# Side-chain replacements in a minibinder against TrbM

The target was TrbM from Betaproteobacteria.

Target sequence: MTRTIKSLFVACAAVTALSAAAQEANEACAALLCMSSPSESSAPHECKPYVDAYFDIRVYKKGTFSTAYDPVRTAAKRYETILEQCGDARQIDRDRVHAKFGHLQYSPFVFN

Starting minibinder: DEEAAMLERFRRFLLREEPELGERLRALEDGASPEDERALRALVRLALEEGYFEPGQSDAEFRRHARVVAAALERHLAR

This is the structural model for those sequences.
Amino acid sequence: MTRTIKSLFVACAAVTALSAAAQEANEACAALLCMSSPSESSAPHECKPYVDAYFDIRVYKKGTFSTAYDPVRTAAKRYETILEQCGDARQIDRDRVHAKFGHLQYSPFVFN
Amino acid sequence: DEEAAMLERFRRFLLREEPELGERLRALEDGASPEDERALRALVRLALEEGYFEPGQSDAEFRRHARVVAAALERHLAR
């Protein structure tokens, strides 16, 4: 009678990669925290990548003879892509950032 | 010291709720990464200035806001 030892791999698979959705949520929370300061477009230098990612979203109108910046669609896309993705953030902060910065073509932020 | 008290409360929260991140923060107390310590303190100061952290805030409110700060810190450390 042969004892079959099933050598189960004790695979402690260390899952080291965050999911894309978790990384997007974490980045959204960083951007929101960085952009909610009452000190008006000033943030620590550690905030620069997250603020820049927000302002790098720009939407332009498609026209036969011109391409023009579309502030309404830009603000909507920034809200959907970033502000909405940090679910634990306060709604008043999402609303304030959206109203104040969503329409701006370029970042007004100064980093320290 | 308001910043130090909130930092300590935040560290205890992480050790319970996100222990891997909490252990990384404990290592920073020993000077393991001055750049990451500066980032941690910058995020805590932002949280205090913005009202995400308030002395005496309820545990439920603190925990919700601490998840926002923890997400931001985790993104920074993953760079």

All structures and binding effects described here were predicted by computation, not measured.

## 1. R64Y

With R64Y, predicted binding was much weaker than for the starting design, which remained the incumbent, or best design so far. Binder Arg64, in helix 4, had rested against target Asp88 and hydrogen-bonded to the backbone of Asp88 and Ala89. The variant could not be placed reliably on the target, perhaps because tyrosine lacks the flexible, positively charged donor group that suits this loop.

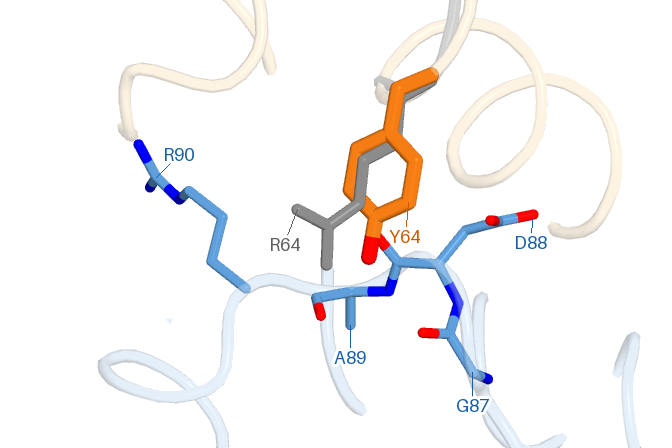
R64Y overlaid on the earlier complex near target Asp88 and Ala89, with the old side chain gray, the new one orange and target residues blue. Here and below, any dashes link polar atoms that lie close in one sampled model; some don't hold up in repeat predictions, and the text doesn't count them.

## 2. A42I/A47S

The A42I/A47S variant scored far below the incumbent. In binder helix 3, Ala42 had lain against target Pro44, while Ala47 only grazed target Leu33. No dependable complex emerged. Isoleucine may have crowded the proline, or serine may have weakened the helix, but the two effects could not be separated.

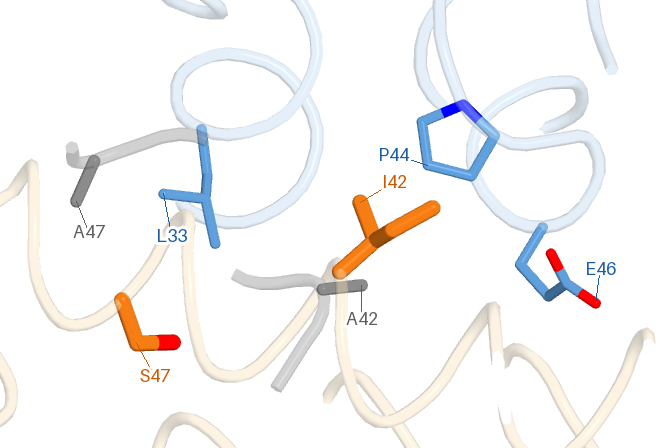
A42I/A47S with target Leu33, Pro44 and Glu46.

## 3. M6A/R75K

M6A/R75K gave a better predicted binder and became the incumbent. Binder position 6, in helix 1, had no consistent target contact before or after. In helix 4, Lys75 lay against target Asn26, Glu27 and Tyr50 as arginine had, keeping a positive charge near the glutamate.

Elsewhere, binder Ala39 met target Glu46, and binder Glu49 hydrogen-bonded to target Ser37 and touched Pro38, while binder Tyr52 lost contact with target Leu33. These shifts suggested a small resettling of the interface, for which neither replacement could be credited alone.

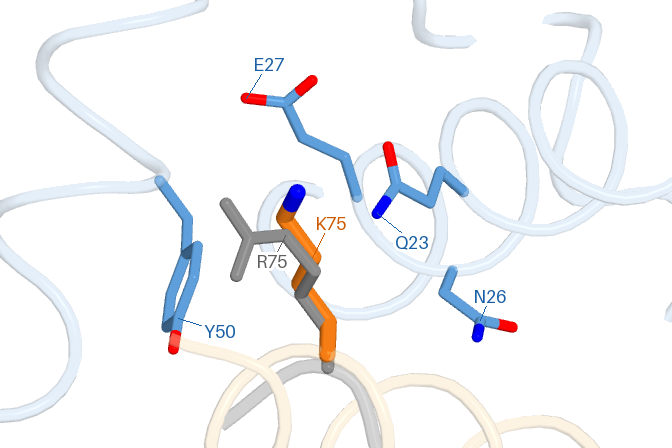
R75K with target Gln23, Asn26, Glu27 and Tyr50.

## 4. L46W/Y52R

For L46W/Y52R, the predicted effect was strongly negative. Binder Leu46, in helix 3, had nestled against target Cys34 and Pro44. Binder Tyr52, in the following loop, had touched target Ala89, Arg90 and Asp93, hydrogen-bonding to Asp93 and the Arg90 backbone. The variant had no well-defined binding position. Tryptophan may have been too bulky, and arginine a poor substitute for the ring.

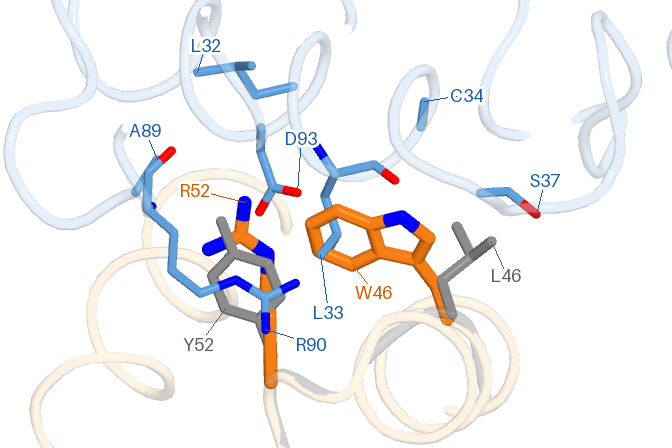
L46W/Y52R overlaid on the earlier complex near target Cys34, Arg90 and Asp93.

## 5. L46A

On its own, L46A was computed to be highly unfavorable. The binder could no longer be docked with confidence. Alanine probably fell short of target Cys34 and Pro44, leaving exposed a nonpolar patch that leucine had covered.

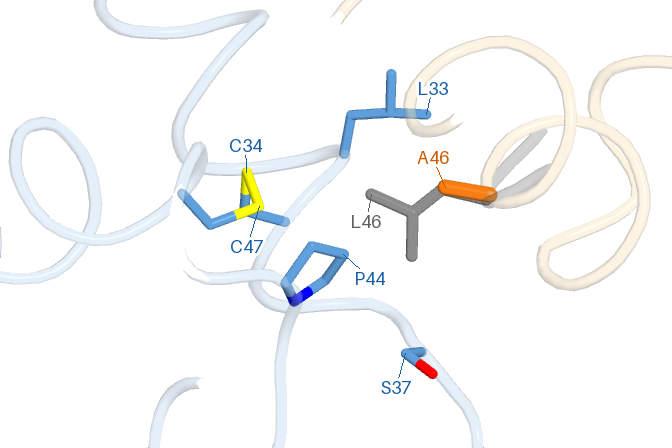
L46A overlaid on the earlier complex near target Leu33, Cys34 and Pro44.

## 6. Y52N

Y52N yielded a much poorer predicted binder. Its placement on the target was uncertain. Asparagine can form hydrogen bonds, but it was probably too short to reach target Asp93 while also covering Ala89 and Arg90 as the tyrosine had.

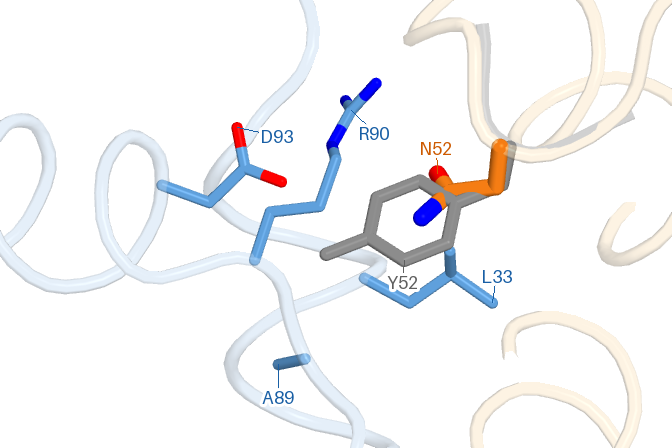
Y52N overlaid on the earlier complex near target Ala89, Arg90 and Asp93.

## 7. V68N

Predicted binding became far weaker with V68N. Binder Val68, in helix 4, had sat among target Cys29, Cys86, Asp88 and Ala89, and without it no reliable complex formed in the model. Asparagine is similar in size, so the likely cost was burying a polar amide against a largely nonpolar surface.

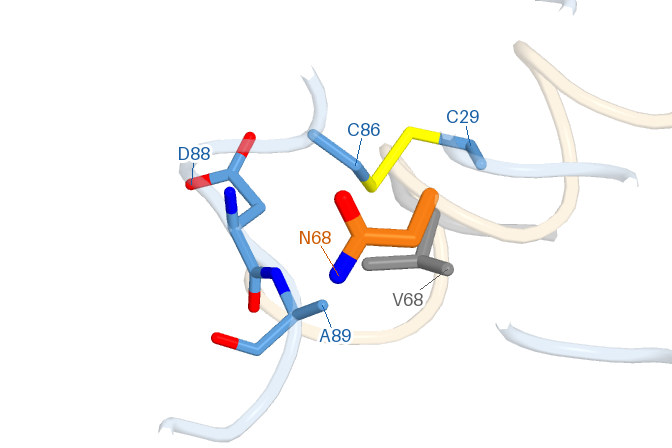
V68N overlaid on the earlier complex near target Cys29, Cys86, Asp88 and Ala89.

## 8. Y52K

Y52K scored well below the incumbent. Lysine could in principle have paired with target Asp93, yet the model found no convincing arrangement. A positive charge apparently did not compensate for losing the flat ring against target Arg90, whose own charge may also have repelled the lysine.

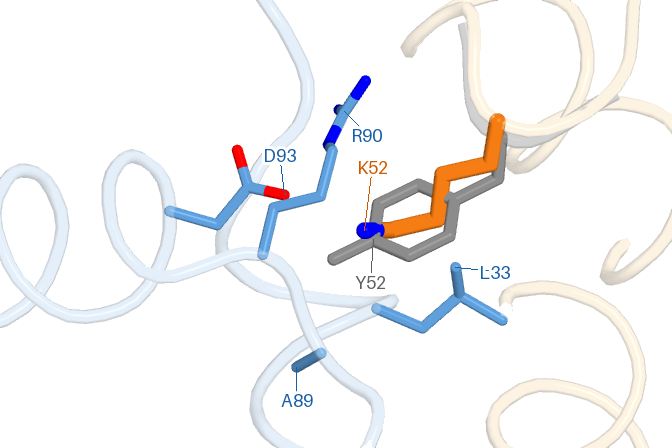
Y52K overlaid on the earlier complex near target Arg90 and Asp93.

## 9. E74L

E74L had a positive predicted effect and joined M6A/R75K in the incumbent. Binder position 74, in helix 4, only brushed target Asn26 as either glutamate or leucine. Binder His76 gained contact with target Glu46. Meanwhile, binder Glu49 lost target Pro38, and binder Tyr52 lost both its contact with target Ala89 and its hydrogen bond to the Arg90 backbone. These changes offered no clear explanation for the gain.

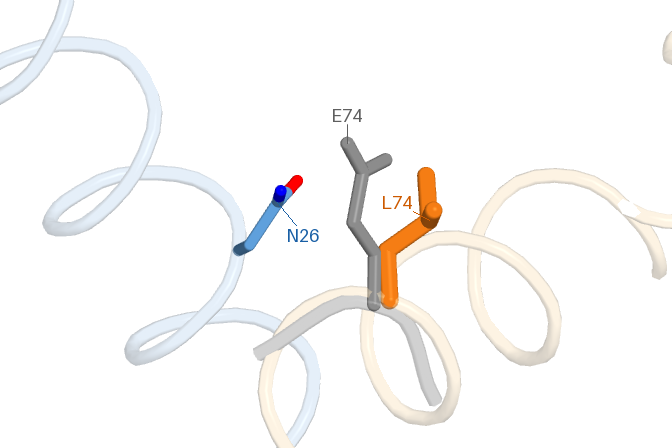
E74L beside target Asn26.

## 10. Y52E

The predicted effect of Y52E was markedly negative. In the incumbent, binder Tyr52 still leaned on target Arg90 and hydrogen-bonded to Asp93, whereas the variant could not be positioned with certainty. Glutamate removed the ring and probably set a negative charge near the aspartate, where tyrosine had offered a donor.

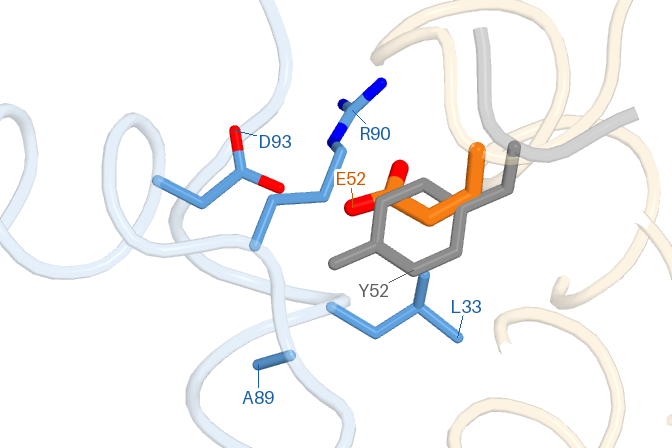
Y52E overlaid on the earlier complex near target Arg90 and Asp93.

## 11. Y52I

Y52I likewise made predicted binding much weaker. No trustworthy complex was obtained. Isoleucine offered nonpolar bulk, but neither a flat face for target Arg90 nor a hydroxyl for Asp93. Together with the other replacements here, this suggested that tyrosine's combination of shape and hydrogen bonding mattered.

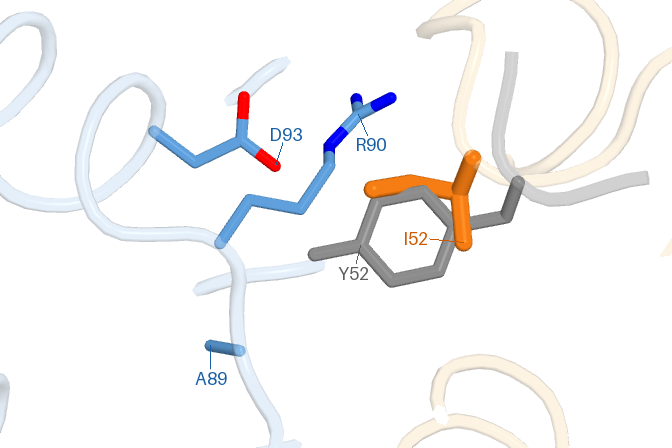
Y52I overlaid on the earlier complex near target Ala89, Arg90 and Asp93.

## 12. A42M/L74N

A42M/L74N was a far poorer predicted binder than the incumbent. Binder Met42 kept the contact with target Pro44 and extended to Glu46, while binder Asn74, like leucine, only skimmed target Asn26. Binder Gly51 gained a hydrogen bond from its backbone to target Arg90, and binder Tyr52 recovered its links to target Ala89 and the Arg90 backbone. The added contacts did not account for the decline, which could have come from either replacement.

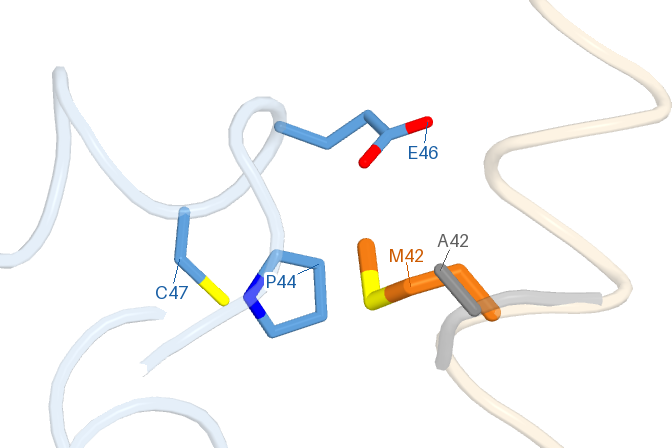
A42M with target Pro44, Glu46 and Cys47.

## 13. L74M

Although chemically conservative, L74M was computed to be very unfavorable. The binder's location became uncertain, even though Leu74 had hardly met target Asn26. The contacts did not explain this sensitivity, and nonpolar character alone was evidently insufficient.

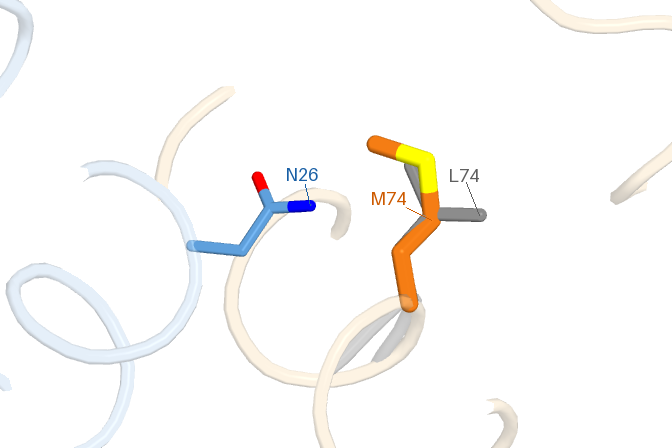
L74M beside target Asn26.

## 14. R64I/K75Q

R64I/K75Q scored far below the incumbent. Binder Arg64 had bonded to the backbone of target Asp88 and Ala89, despite the like charge of target Arg94 nearby. Binder Lys75 had by this stage added a hydrogen bond to target Gln23 to its contacts with Asn26, Glu27 and Tyr50. The variant had no dependable binding mode. Isoleucine's side chain cannot donate hydrogen bonds and glutamine carries no charge, so either change may have contributed.

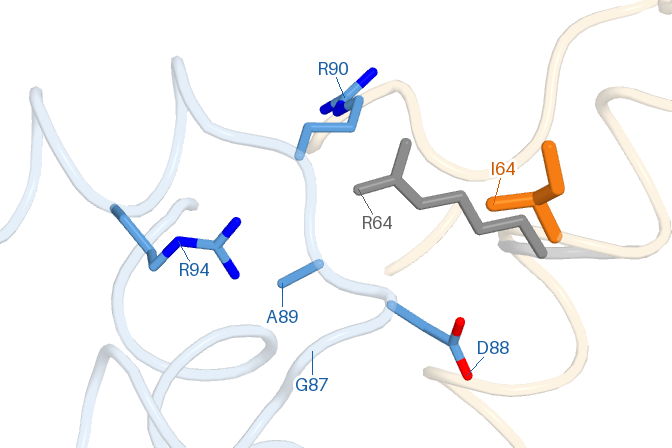
R64I overlaid on the earlier complex near target Asp88, Ala89 and Arg94.

## 15. A71L

A71L left predicted binding substantially weaker. In helix 4, binder Leu71 touched target Asn26 and Cys29 just as alanine had. Binder Tyr52 gained contact with target Ala89 and Asp93 and a hydrogen bond to the Arg90 backbone, but binder His76 lost its hydrogen bond to target Tyr50. The larger side chain may have nudged helix 4 out of its close fit.

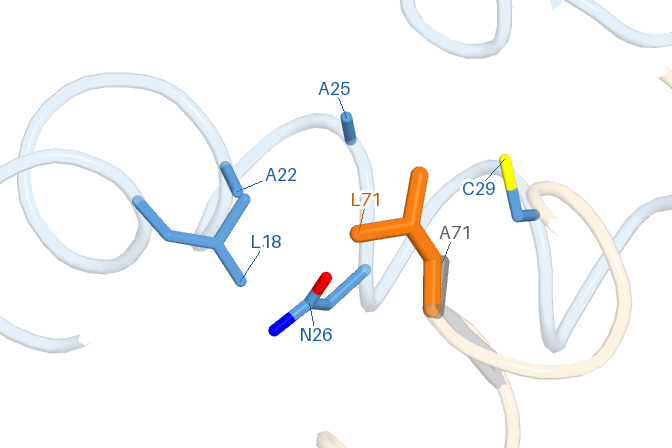
A71L near target Ala25, Asn26 and Cys29, with the earlier binder overlaid on the new complex.

## 16. L46G/H65E

The pair L46G/H65E had a large negative predicted effect. Binder Leu46 had covered target Cys34 and Pro44, and binder His65, in helix 4, had rested against target Arg90. The variant could not be seated reliably. Since alanine at position 46 had already been highly unfavorable, glycine might have been enough to cause the loss, leaving the effect of Glu65 unknown.

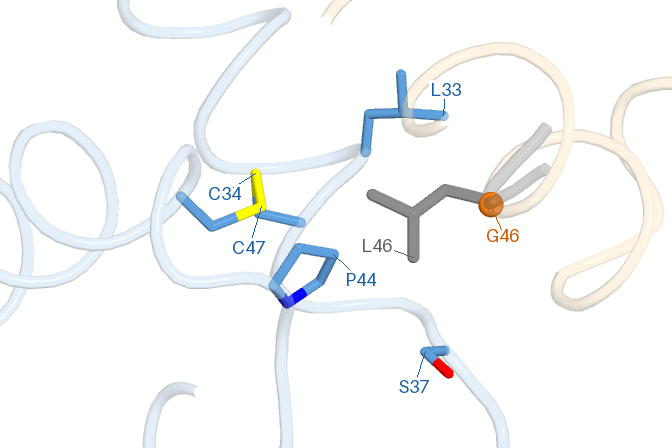
L46G overlaid on the earlier complex near target Leu33, Cys34 and Pro44.

## 17. A42K/A71P

With A42K/A71P, the design became a much poorer predicted binder. The binder's two alanines had fitted against the target, Ala42 at Pro44 and Ala71 at Asn26 and Cys29, and the variant gave no credible complex. Proline probably distorted helix 4, and lysine may have been too long for its site, though neither was tested alone.

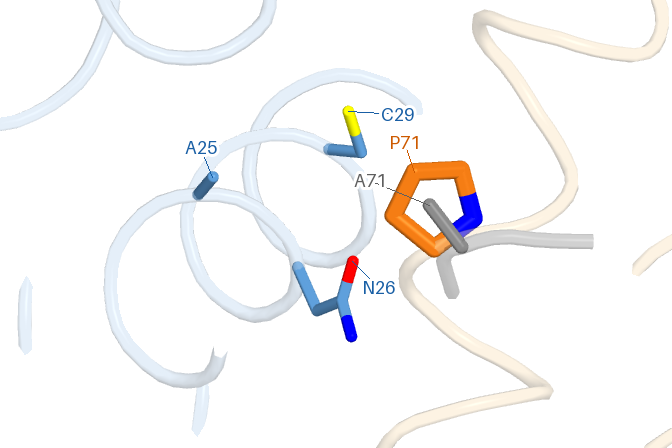
A71P overlaid on the earlier complex near target Ala25, Asn26 and Cys29.

## 18. E50Q/A71G

E50Q/A71G was computed to be strongly unfavorable. In helix 3, binder Gln50 kept glutamate's contacts with target Leu33, Ser36 and Ser37, and its own backbone still bonded to target Arg90. Its hydrogen bond to the target backbone, however, moved from Ser37 to Leu33. Binder Gly71 lost target Cys29 and scarcely reached Asn26.

Binder Leu46 gained target Leu33, and binder Tyr52 engaged target Arg90 and Asp93 more fully. In helix 4, Arg64 lost its bond to target Ala89 and its proximity to Arg94, and His76 left target Glu46. A looser helix 4 was a plausible cause, but so was the altered bonding at position 50.

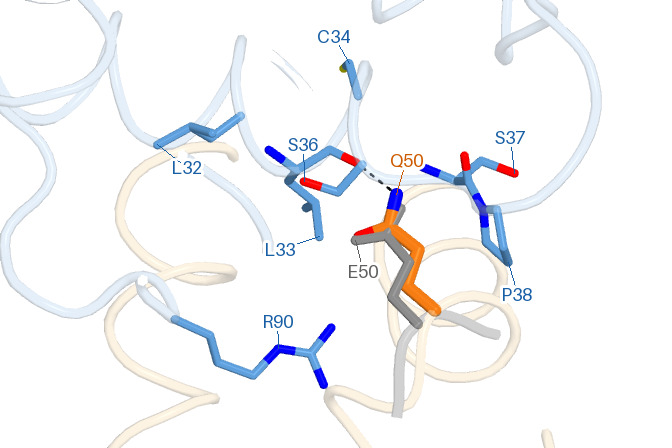
E50Q with target Leu33, Ser36, Ser37 and Arg90.

## The final design and the target's preferences

The best design was variant 9, carrying M6A/E74L/R75K. It scored far above the starting design, and its interface was modelled with confidence.

Final sequence: DEEAAALERFRRFLLREEPELGERLRALEDGASPEDERALRALVRLALEEGYFEPGQSDAEFRRHARVVAAALLKHLAR

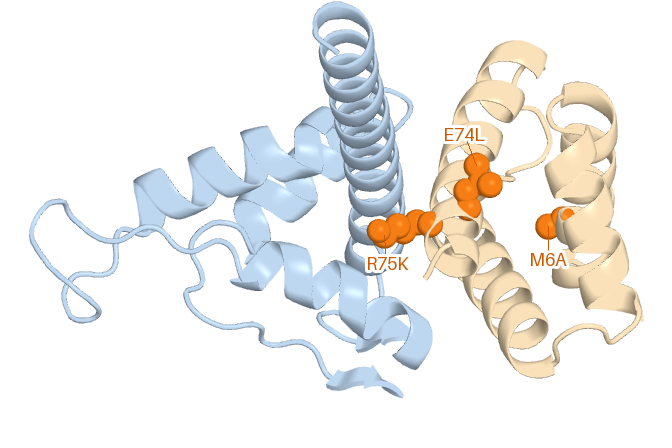
The final complex, with the target pale blue, the binder pale orange and side chains that differ from the start as orange spheres.

The predictions favored a nonpolar center on binder helices 3 and 4: Leu46 against target Cys34 and Pro44, and Val68 against target Cys86 and the adjoining loop. Close approaches suited alanine, with binder Ala71 at target Asn26 and Cys29 and, on less direct evidence, binder Ala42 at target Pro44.

Around this center, they favored binder Tyr52, with a ring for target Arg90 and a donor for Asp93, and binder Arg64 for the backbone of target Asp88 and Ala89. Binder Glu50 at target Ser37 and Lys75 near target Gln23 and Glu27 also belonged to the best design, although neither was varied alone. The binder's Arg67 salt bridge to target Asp88 and His76 hydrogen bond to target Tyr50 went untested. Leucine was preferred at binder position 74 for reasons the contacts did not reveal.

The predictions argued against shrinking binder Leu46, making Val68 polar, enlarging Ala71, or giving up the tyrosine at 52 or the arginine at 64. Added contacts alone were no guarantee of stronger predicted binding.